# Designing an antibody Fv against a Deinococcus HicA toxin

The target is a HicA family toxin from a type II toxin-antitoxin system of Deinococcus, possibly just one domain of it.

Target sequence: MPMMLMKLSIPTAHHFRKYLLDNGFELHPGRGKGDHEVWVHPEDHTRRVVLDAGRKTPKIGTFKQMLRTGRLNEADFRQA

Starting Fv: VH: EVQLQESGAELMKPGASVKISCKATGYTFTSYTMEWIKQRPGHSLEWIGEIFIGNGNTYYNEKVKGKVTFTADASSNTAYMQLSSLTSEDSAVYYCARLTSRGDYWGQGTTLTVSS VL: DIELTQSPATLSVTPGDSVSLSCRASQSVSDRLHWYQQKSHESPRLLIKYADVLQSGIPSRFSGSGSGTDFTLSINSVETEDFGVYFCQQDNKKPWTFGGGTKLDIK

The predicted pose of the binder on its target:
């Protein structure tokens, strides 16, 4: 199935927190600068996601970077 | 499982100092922030501040600046809050808590009574 | 400091009633508004994180909604174990602050 034909549905930061929680991530107590949140997987500290708090949808490049740095599956956000 | 065990109730005179302890078990103590919260009888909860155990960094509510000192001993998994120059306004239940994105854990509370 | 104003202060209901509790922030807290229950002589219990995320072990009759400055905790079909005081709390801007509470009493 060609991934280029499946629609990418980018969640708001608020809804992405639920996805991070479901995937075992926790908010790092030090938090990033400003409104940034740093989410880390306790079993693998190299899995990190920087999240801008709120209900805005991130730009596609930012969202793909979040998935990459957290080693999360882009397919979870694609629908036919 | 995660547990936070606080020291016992304290009856103190005005002007004295007291140190409340919070012993943590069931998790990596140095990886988390410990929060301290005050609750006077019939009042809501008041955030006193926090200490990140891993590096000892503290943040105090301005309302308690000069009154409260946080410390921690990583070798005993114990966080401490010291209150100085006690007055009747310091009479309250004091909680330690680990507040995380998935959930939180609270100590049982330490009742402090400051009475002449 | 961000002030959280809860209303009503007291809410008297019969088991089986559905209720909504309000929390209003003096400035935006985004979605960083959390709900606690506290029973007499007990530590607070977290019910809802980030406005609407139900915590593990909390009955599904509890739900939350809102963002920015206006937030609501809803209890569908109140049970006798639900009586107590409910607090909202924000961690968007230090100092962290709590609301004044809503007492849920049996009628």
């Amino acid at each position: 199935m060609p991934m280029m034909l499946m629609k990418l549905s980018i969640p708001t930061a608020h809804h992405f927190r639920k996805y991070l929680l479901d995937n075992g991530f926790e908010l790092h107590p030090g938090r990033g600068k400003g409104d940034h949140e740093v989410w880390v997987h306790p079993e693998d500290h190299t899995r990190r996601v920087v999240l801008d708090a709120g209900r805005k949808t991130p730009k596609i490049g930012t969202f793909k970077q979040m998935l990459r740095t957290g080693r999360l599956n882009e397919a979870d956000f694609r629908q036919a | 499982e995660v547990q936070l065990q606080e020291s016992g109730a304290e009856l103190m005179k005005p002007g004295a100092s007291v140190k409340i302890s919070c012993k943590a078990t069931g998790y990596t103590f140095t990886s988390y922030t410990m929060e301290w919260i005050k609750q006077r009888p019939g009042h809501s909860l008041e955030w006193i501040g926090e200490i990140f155990i891993g590096n000892g960094n503290t943040y105090y509510n301005e309302k308690v600046k000069g009154k409260v000192t946080f410390t921690a001993d990583a070798s005993s998994n114990t966080a401490y809050m010291q209150l100085s120059s006690l007055t009747s306004e310091d009479s309250a239940v004091y909680y330690c808590a680990r507040l995380t994105s998935r959930g939180d854990y609270w100590g049982q509370g330490t009742t402090l009574t400051v009475s002449s | 400091d961000i002030e959280l104003t809860q209303s009503p202060a007291t809410l008297s209901v019969t088991p089986g009633d559905s209720v909504s509790l309000s929390c209003r922030a003096s400035q935006s807290v985004s979605d960083r508004l959390h709900w606690y229950q506290q029973k007499s002589h007990e530590s607070p219990r977290l019910l809802i994180k980030y406005a609407d995320v139900l915590q593990s072990g909390i009955p599904s009759r509890f739900s939350g909604s809102g963002s920015g400055t206006d937030f609501t905790l809803s209890i569908n079909s109140v049970e006798t174990e639900d009586f107590g005081v409910y607090f909202c709390q924000q961690d968007n801007k230090k100092p962290w602050t709590f609301g004044g509470g809503t007492k849920l009493d049996i009628k």

The site spans a target helix carrying His14, Arg17, Lys18 and Leu21, a long loop from Gly24 to Asp35, strand residues Glu37 and Trp39, and Ala53 in another loop. Binder residues are labelled heavy or light, and numbering is sequential along each chain. Every structure and effect described here comes from a computed model of the complex, not from measurement. The baseline is the best design so far, initially the starting Fv.

## Trial 1

What does heavy Thr33Ser do in CDR-H1?

Prediction: The modelled interaction gets weaker, and the baseline stays. Heavy Thr33 only grazes target Pro29, yet with serine the Fv cannot be placed reliably. Serine keeps the hydroxyl and drops a methyl group, which may help shape the binder loop.

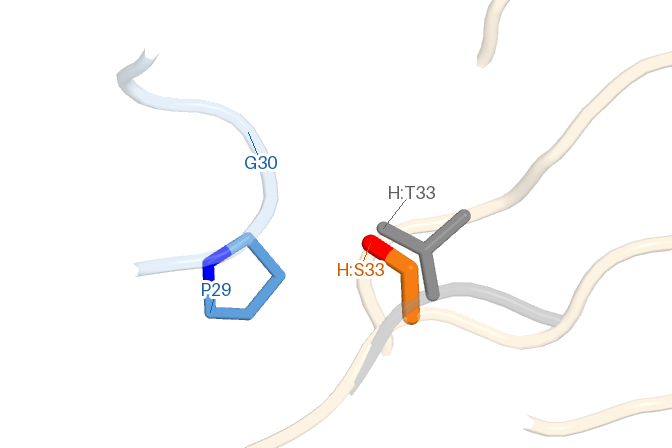
Heavy Thr33Ser beside target Pro29 and Gly30, with the old side chain gray, the new one orange and target residues blue. Each close-up shows one of several predicted models, with close polar atoms joined by dashes; the text goes by what most predictions agree on, which may be fewer bonds.

## Trial 2

How does heavy Arg102Ile fare with light Tyr50Arg?

Prediction: The pair is less likely to bind, by the model, and is dropped. Heavy Arg102 in CDR-H3 rests against target Leu21 and hydrogen-bonds to its backbone, while light Tyr50 in CDR-L2 lies against target Arg17 and Trp39. The variant's placement is uncertain. Either isoleucine's lack of a side-chain donor or a new positive charge near target Arg17 could be responsible.

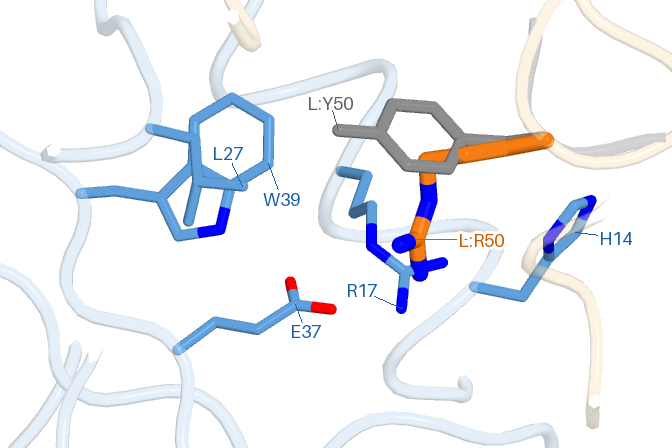
Light Tyr50Arg, laid onto the baseline pose, near target Arg17 and Trp39.

## Trial 3

What follows from heavy Ser101Arg with light Val53Ile?

Prediction: The modelled interaction gets much weaker, so neither is kept. Heavy Ser101 in CDR-H3 nestles against target Leu27 and Trp39, hydrogen-bonding to the Leu27 backbone. Light Val53 in CDR-L2 just brushes target Leu21. No dependable pose emerges, perhaps because arginine is too large for the serine's niche, though the two effects are not separated.

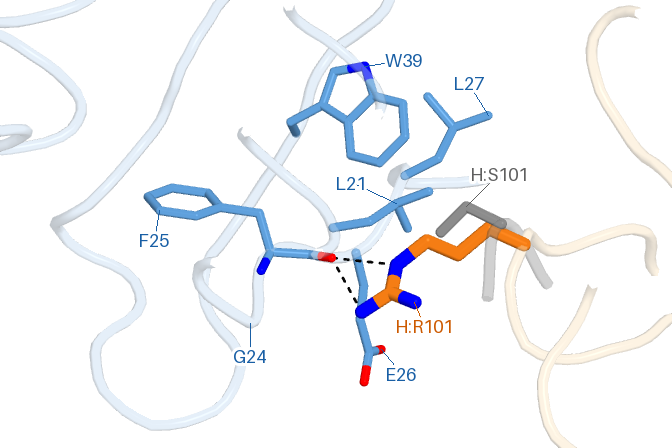
Heavy Ser101Arg near target Leu27 and Trp39.

## Trial 4

What happens with light Asp31Asn in CDR-L1?

Prediction: Binding becomes far less likely, by the model, and the baseline stands. Light Asp31 touches and hydrogen-bonds to target His14 and forms a salt bridge with target Arg17. Asparagine has a similar shape but no charge, and leaves the pose uncertain. The salt bridge may help anchor this particular baseline.

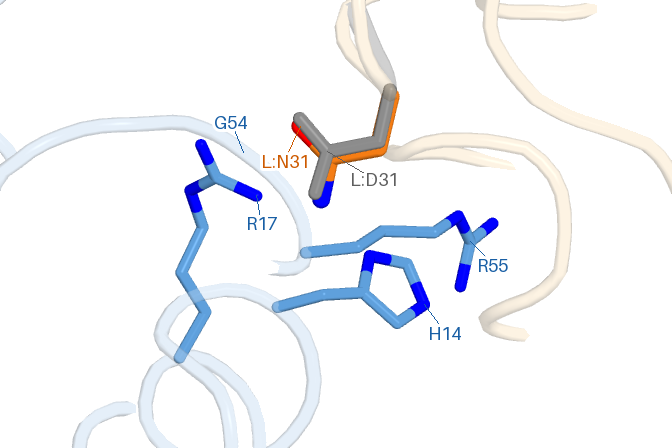
Light Asp31Asn, laid onto the baseline pose, near target His14 and Arg17.

## Trial 5

What do light Asp31Thr and light Tyr50Gln do together?

Prediction: They weaken the modelled interaction and are set aside. Threonine cannot reproduce the salt bridge to target Arg17, and glutamine has no ring to lay against target Arg17 and Trp39. Either loss might matter, but the variant's own contacts cannot be assigned reliably.

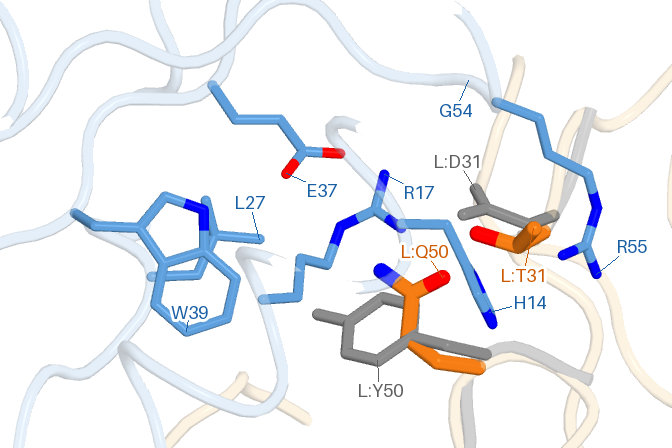
Light Tyr50Gln and Asp31Thr, laid onto the baseline pose, near target His14, Arg17 and Trp39.

## Trial 6

What does heavy Tyr32Asn do in CDR-H1?

Prediction: The modelled interaction gets stronger, and this becomes the baseline. Heavy Tyr32 hydrogen-bonds to target Glu26, whereas asparagine makes no lasting contact. Elsewhere, a close approach between two positive residues, light Arg32 and target Arg31, disappears, as does a hydrogen bond from the light Asp91 backbone to that target arginine. Reduced repulsion may contribute, since the local contacts do not explain the gain.

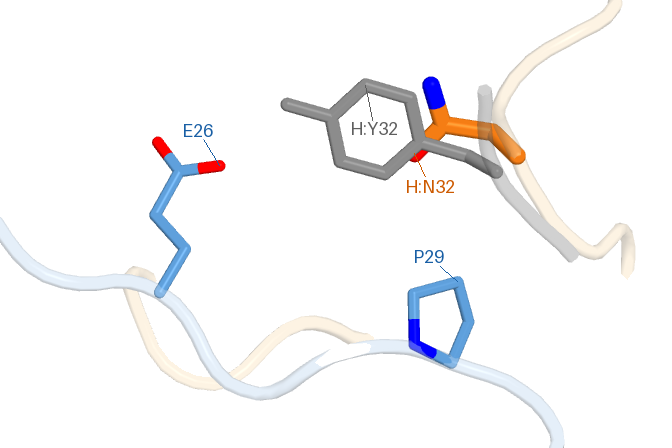
Heavy Tyr32Asn near target Glu26 and Pro29.

## Trial 7

How does light Asp31Gln fare on this baseline?

Prediction: By the model, it is far less likely to bind, and it is not adopted. Glutamine is longer than aspartate and neutral, so it cannot keep the salt bridge to target Arg17. This baseline may still rely on that bridge, although there is no trustworthy pose to inspect.

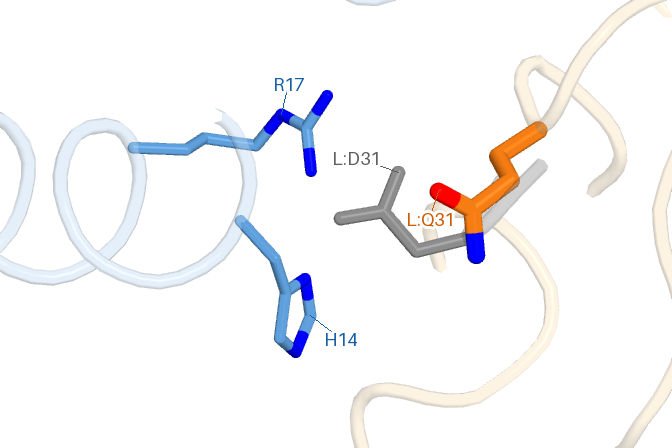
Light Asp31Gln near target His14 and Arg17.

## Trial 8

What if heavy Thr100Ser accompanies light Asp31Gln?

Prediction: The modelled interaction is again much weaker, leaving the baseline unchanged. Heavy Thr100 in CDR-H3 has no consistent target contact, while light Asp31 engages target His14 and Arg17. The pose is unresolved, as with glutamine alone, so the serine offers no evident rescue.

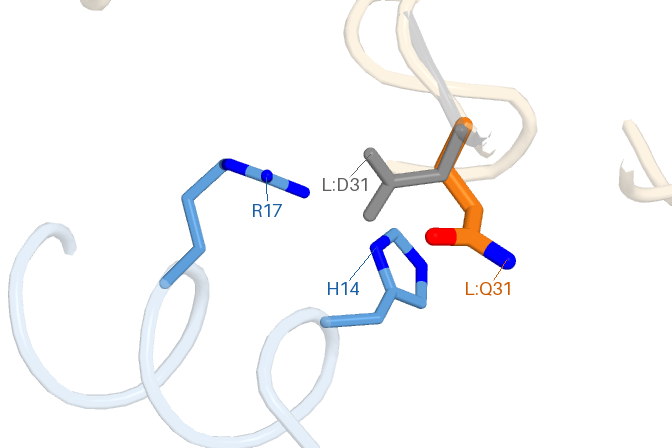
Light Asp31Gln beside target His14 and Arg17.

## Trial 9

What is the effect of heavy Ser101Ile?

Prediction: The model makes binding far less likely, so serine stays. Isoleucine has no hydroxyl to offer the target Leu27 backbone and brings branched bulk beside target Trp39. The Fv finds no reliable position, suggesting that this spot needs small size, the hydroxyl or both.

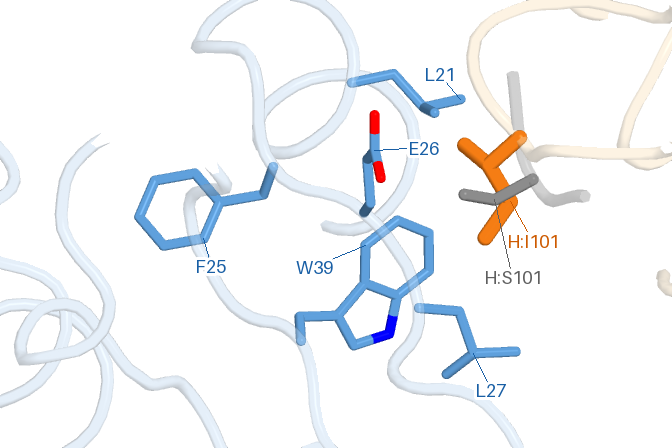
Heavy Ser101Ile near target Leu27 and Trp39.

## Trial 10

How about heavy Ser101Gln with light Ser30Gly?

Prediction: A much weaker modelled interaction results, and both are discarded. Light Ser30 in CDR-L1 only skims target Ala53, while heavy Ser101 fits against target Leu27 and Trp39. The new pose is doubtful. Glutamine can hydrogen-bond but may be too long here, and glycine's flexibility could also contribute.

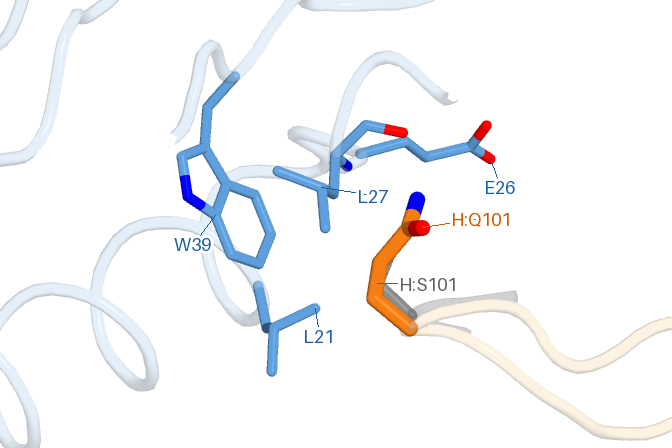
Heavy Ser101Gln near target Leu27 and Trp39.

## Trial 11

What do heavy Phe52Tyr and light Asn92Leu do together?

Prediction: The design is more likely to bind, by the model, and both enter the baseline. In CDR-H2, tyrosine preserves phenylalanine's ring contact with target Pro29. In CDR-L3, leucine lightly touches target Gly34 and Ala53, where asparagine has no stable contact. Light Ser30 also gains a hydrogen bond to the target Ala53 backbone, and light Asp31 now presses against target Arg17. The light chain may be seated better, but neither substitution can be credited alone.

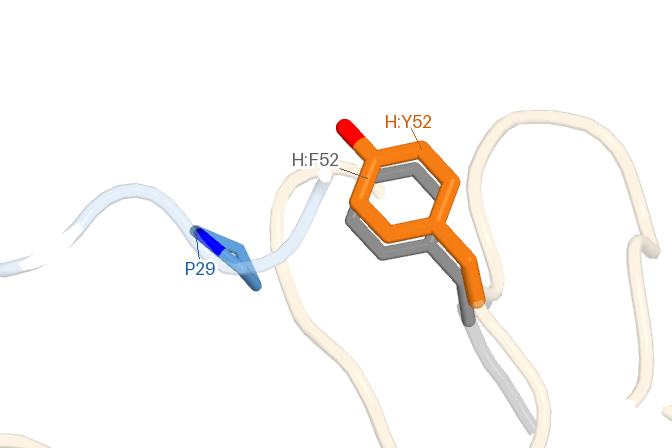
Heavy Phe52Tyr beside target Pro29.

## Trial 12

What follows from light Tyr50Leu and light Asp52Gly in CDR-L2?

Prediction: The modelled interaction weakens sharply, and the baseline holds. Light Tyr50 covers target Arg17, Leu21 and Trp39; leucine retains only Arg17 of these, though its backbone hydrogen-bonds to target His14. Glycine gives up light Asp52's hydrogen bond to target His14 and salt bridge with target Lys18. Heavy Arg102 also loses its packing against target Leu21. These losses apparently outweigh a new hydrogen bond between light Ser30 and target Arg17.

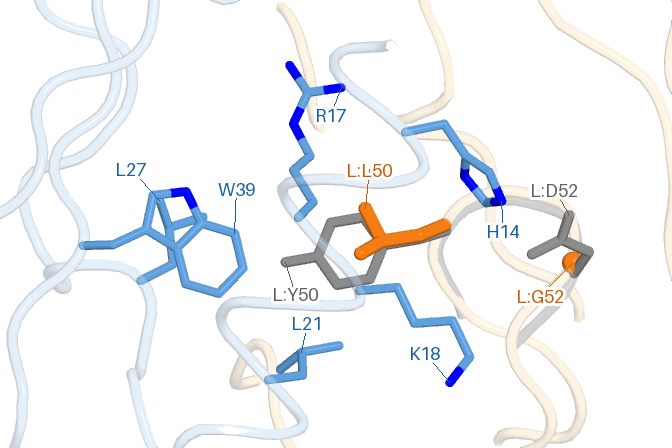
Light Tyr50Leu and Asp52Gly near target His14, Arg17, Lys18, Leu21 and Trp39.

## Trial 13

How do light Ser30Ile and light Asp31Ser fare?

Prediction: Binding is far less likely in the model, so neither carries forward. Isoleucine lacks a hydroxyl for the target Ala53 backbone, and serine cannot form a salt bridge with target Arg17. With no credible pose for the variant, the cause remains open.

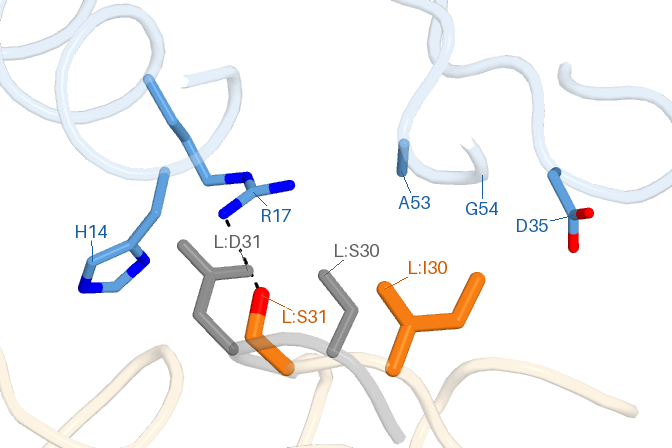
Light Asp31Ser and Ser30Ile near target His14, Arg17 and Ala53.

## Trial 14

What happens with heavy Arg102Thr and light Asp52Glu?

Prediction: The modelled interaction gets much weaker, and the pair is dropped. Heavy Arg102 hydrogen-bonds to the backbones of target Leu21 and Phe25 and lies along Leu21 and Glu26; threonine scarcely reaches them. Light Glu52 keeps aspartate's contacts with target His14 but loses the salt bridge to target Lys18, despite its matching charge. The bond from light Ser30 to target Ala53 also goes. Side-chain length plausibly matters at either substituted position.

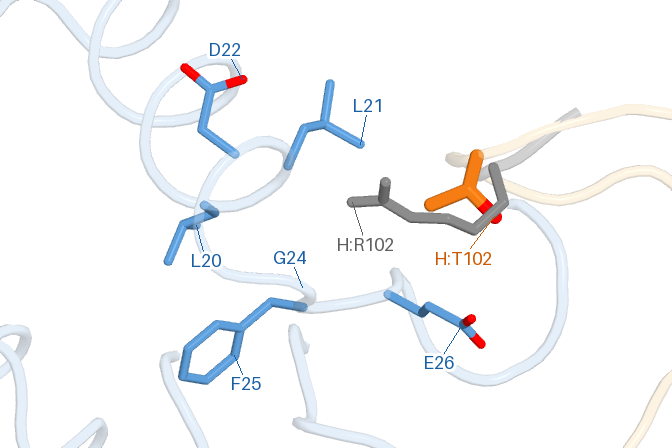
Heavy Arg102Thr near target Leu21, Phe25 and Glu26.

## Trial 15

What if heavy Ser31Gly accompanies light Asp31Gln?

Prediction: The modelled interaction gets stronger, and both join the baseline. In CDR-H1, glycine trades serine's faint contact with target Pro29 for one with His28. Light Gln31 still leans on target His14 but loses the hydrogen bond there and the contacts with target Arg17. Meanwhile, target Arg31 gains packing from heavy Leu99 and a hydrogen bond from the heavy Thr100 backbone, and its own backbone bonds to light Arg32.

These gains may make the old salt bridge dispensable. The contrast with trials 7 and 8 could reflect heavy Gly31, the trial 11 substitutions or both.

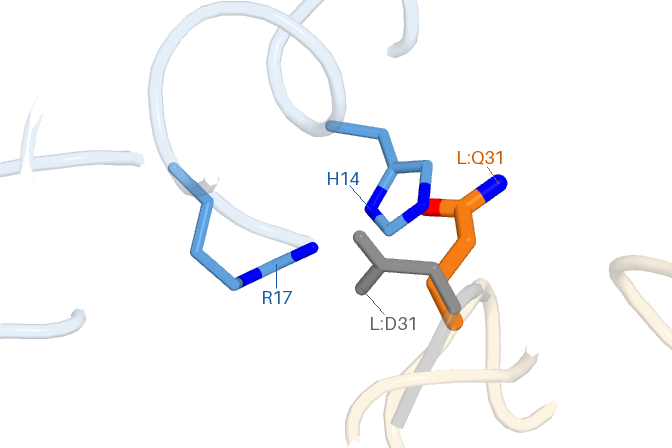
Light Asp31Gln near target His14 and Arg17.

## Trial 16

What does heavy Leu99Phe do in CDR-H3?

Prediction: The design becomes far less likely to bind, by the model, so leucine remains. Phenylalanine still meets target Arg31, but that arginine loses its bond to the heavy Thr100 backbone and its packing with light Asp91. Heavy Tyr52 also stops resting on target Pro29. The larger ring probably disturbs a close fit.

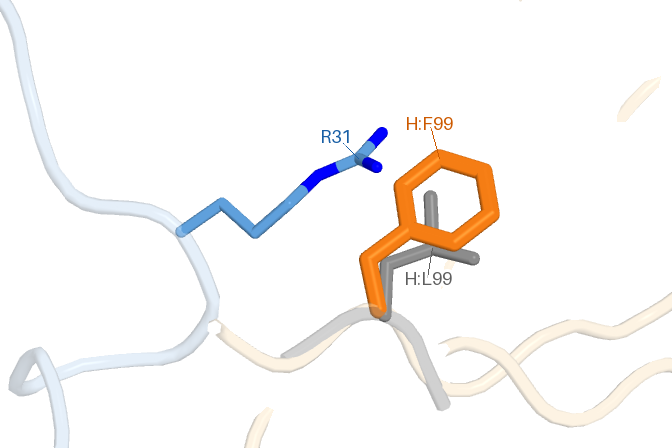
Heavy Leu99Phe beside target Arg31.

## Trial 17

How do heavy Thr100Leu and heavy Asp104Leu fare in CDR-H3?

Prediction: They greatly weaken the modelled interaction and are not kept. In the baseline, target Arg31 hydrogen-bonds to the heavy Thr100 backbone and forms a salt bridge with heavy Asp104. The variant adopts a different pose, with heavy Leu100 against target Ala75 and heavy Leu104 lacking a steady partner. Removing the countercharge is a plausible cause, though it is not tested alone.

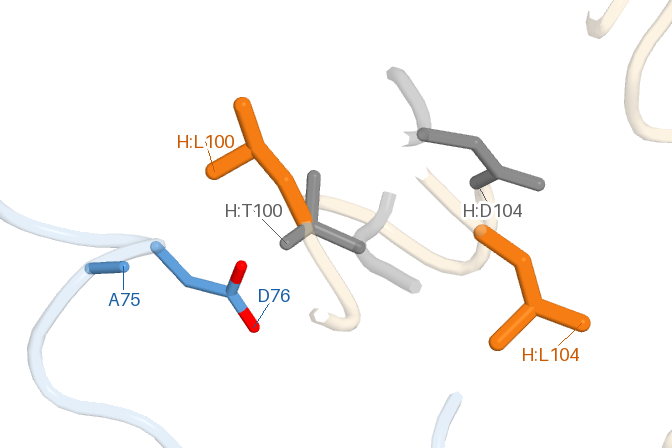
Heavy Thr100Leu and Asp104Leu, with the old binder laid onto the new pose, near target Ala75 and Asp76.

## Which design comes out best?

The trial 15 design is best, with a much stronger modelled interaction than the start and a confidently predicted interface. It carries heavy Ser31Gly, Tyr32Asn and Phe52Tyr, plus light Asp31Gln and Asn92Leu.

Final Fv: VH: EVQLQESGAELMKPGASVKISCKATGYTFTGNTMEWIKQRPGHSLEWIGEIYIGNGNTYYNEKVKGKVTFTADASSNTAYMQLSSLTSEDSAVYYCARLTSRGDYWGQGTTLTVSS VL: DIELTQSPATLSVTPGDSVSLSCRASQSVSQRLHWYQQKSHESPRLLIKYADVLQSGIPSRFSGSGSGTDFTLSINSVETEDFGVYFCQQDLKKPWTFGGGTKLDIK

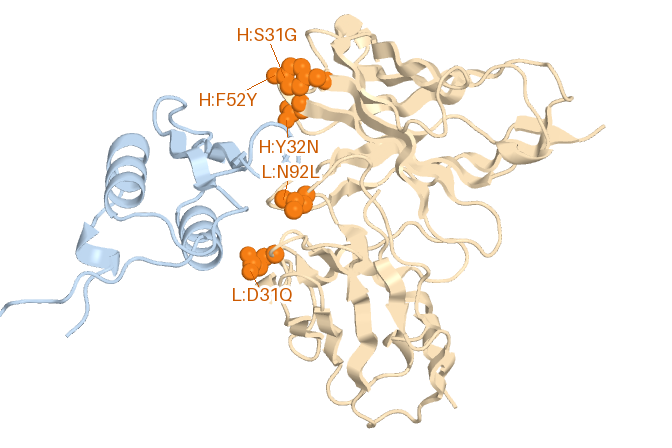
The final complex, with the target pale blue, the binder pale orange and side chains that differ from the start as orange spheres.

## What does this target want from a binder?

The predictions favor a snug, acidic pocket for target Arg31. Heavy Asp104 and light Asp91 supply salt bridges, light Tyr36 and Gln89 add hydrogen bonds, and heavy Leu99 with light His34 and Trp96 form the walls. Nearby, light Arg32 pairs with target Glu37.

Along the target loop, they favor a small hydroxyl side chain at heavy 101 for the backbone of target Leu27, and a long donor at heavy 102 for the backbones of target Leu21 and Phe25. Heavy Thr33 and an aromatic ring at heavy 52 meet target Pro29, while asparagine is preferred to tyrosine at heavy 32.

At the target helix, they favor an aromatic residue at light 50 and aspartate at light 52, although the evidence here, as for heavy 102, comes from paired substitutions. Light 31 depends on context, with glutamine favored only alongside the other final substitutions.

The predictions argue against bulk at heavy 99 or 101, trimming heavy Thr33, and placing leucines together at heavy 100 and 104 around the target's arginine.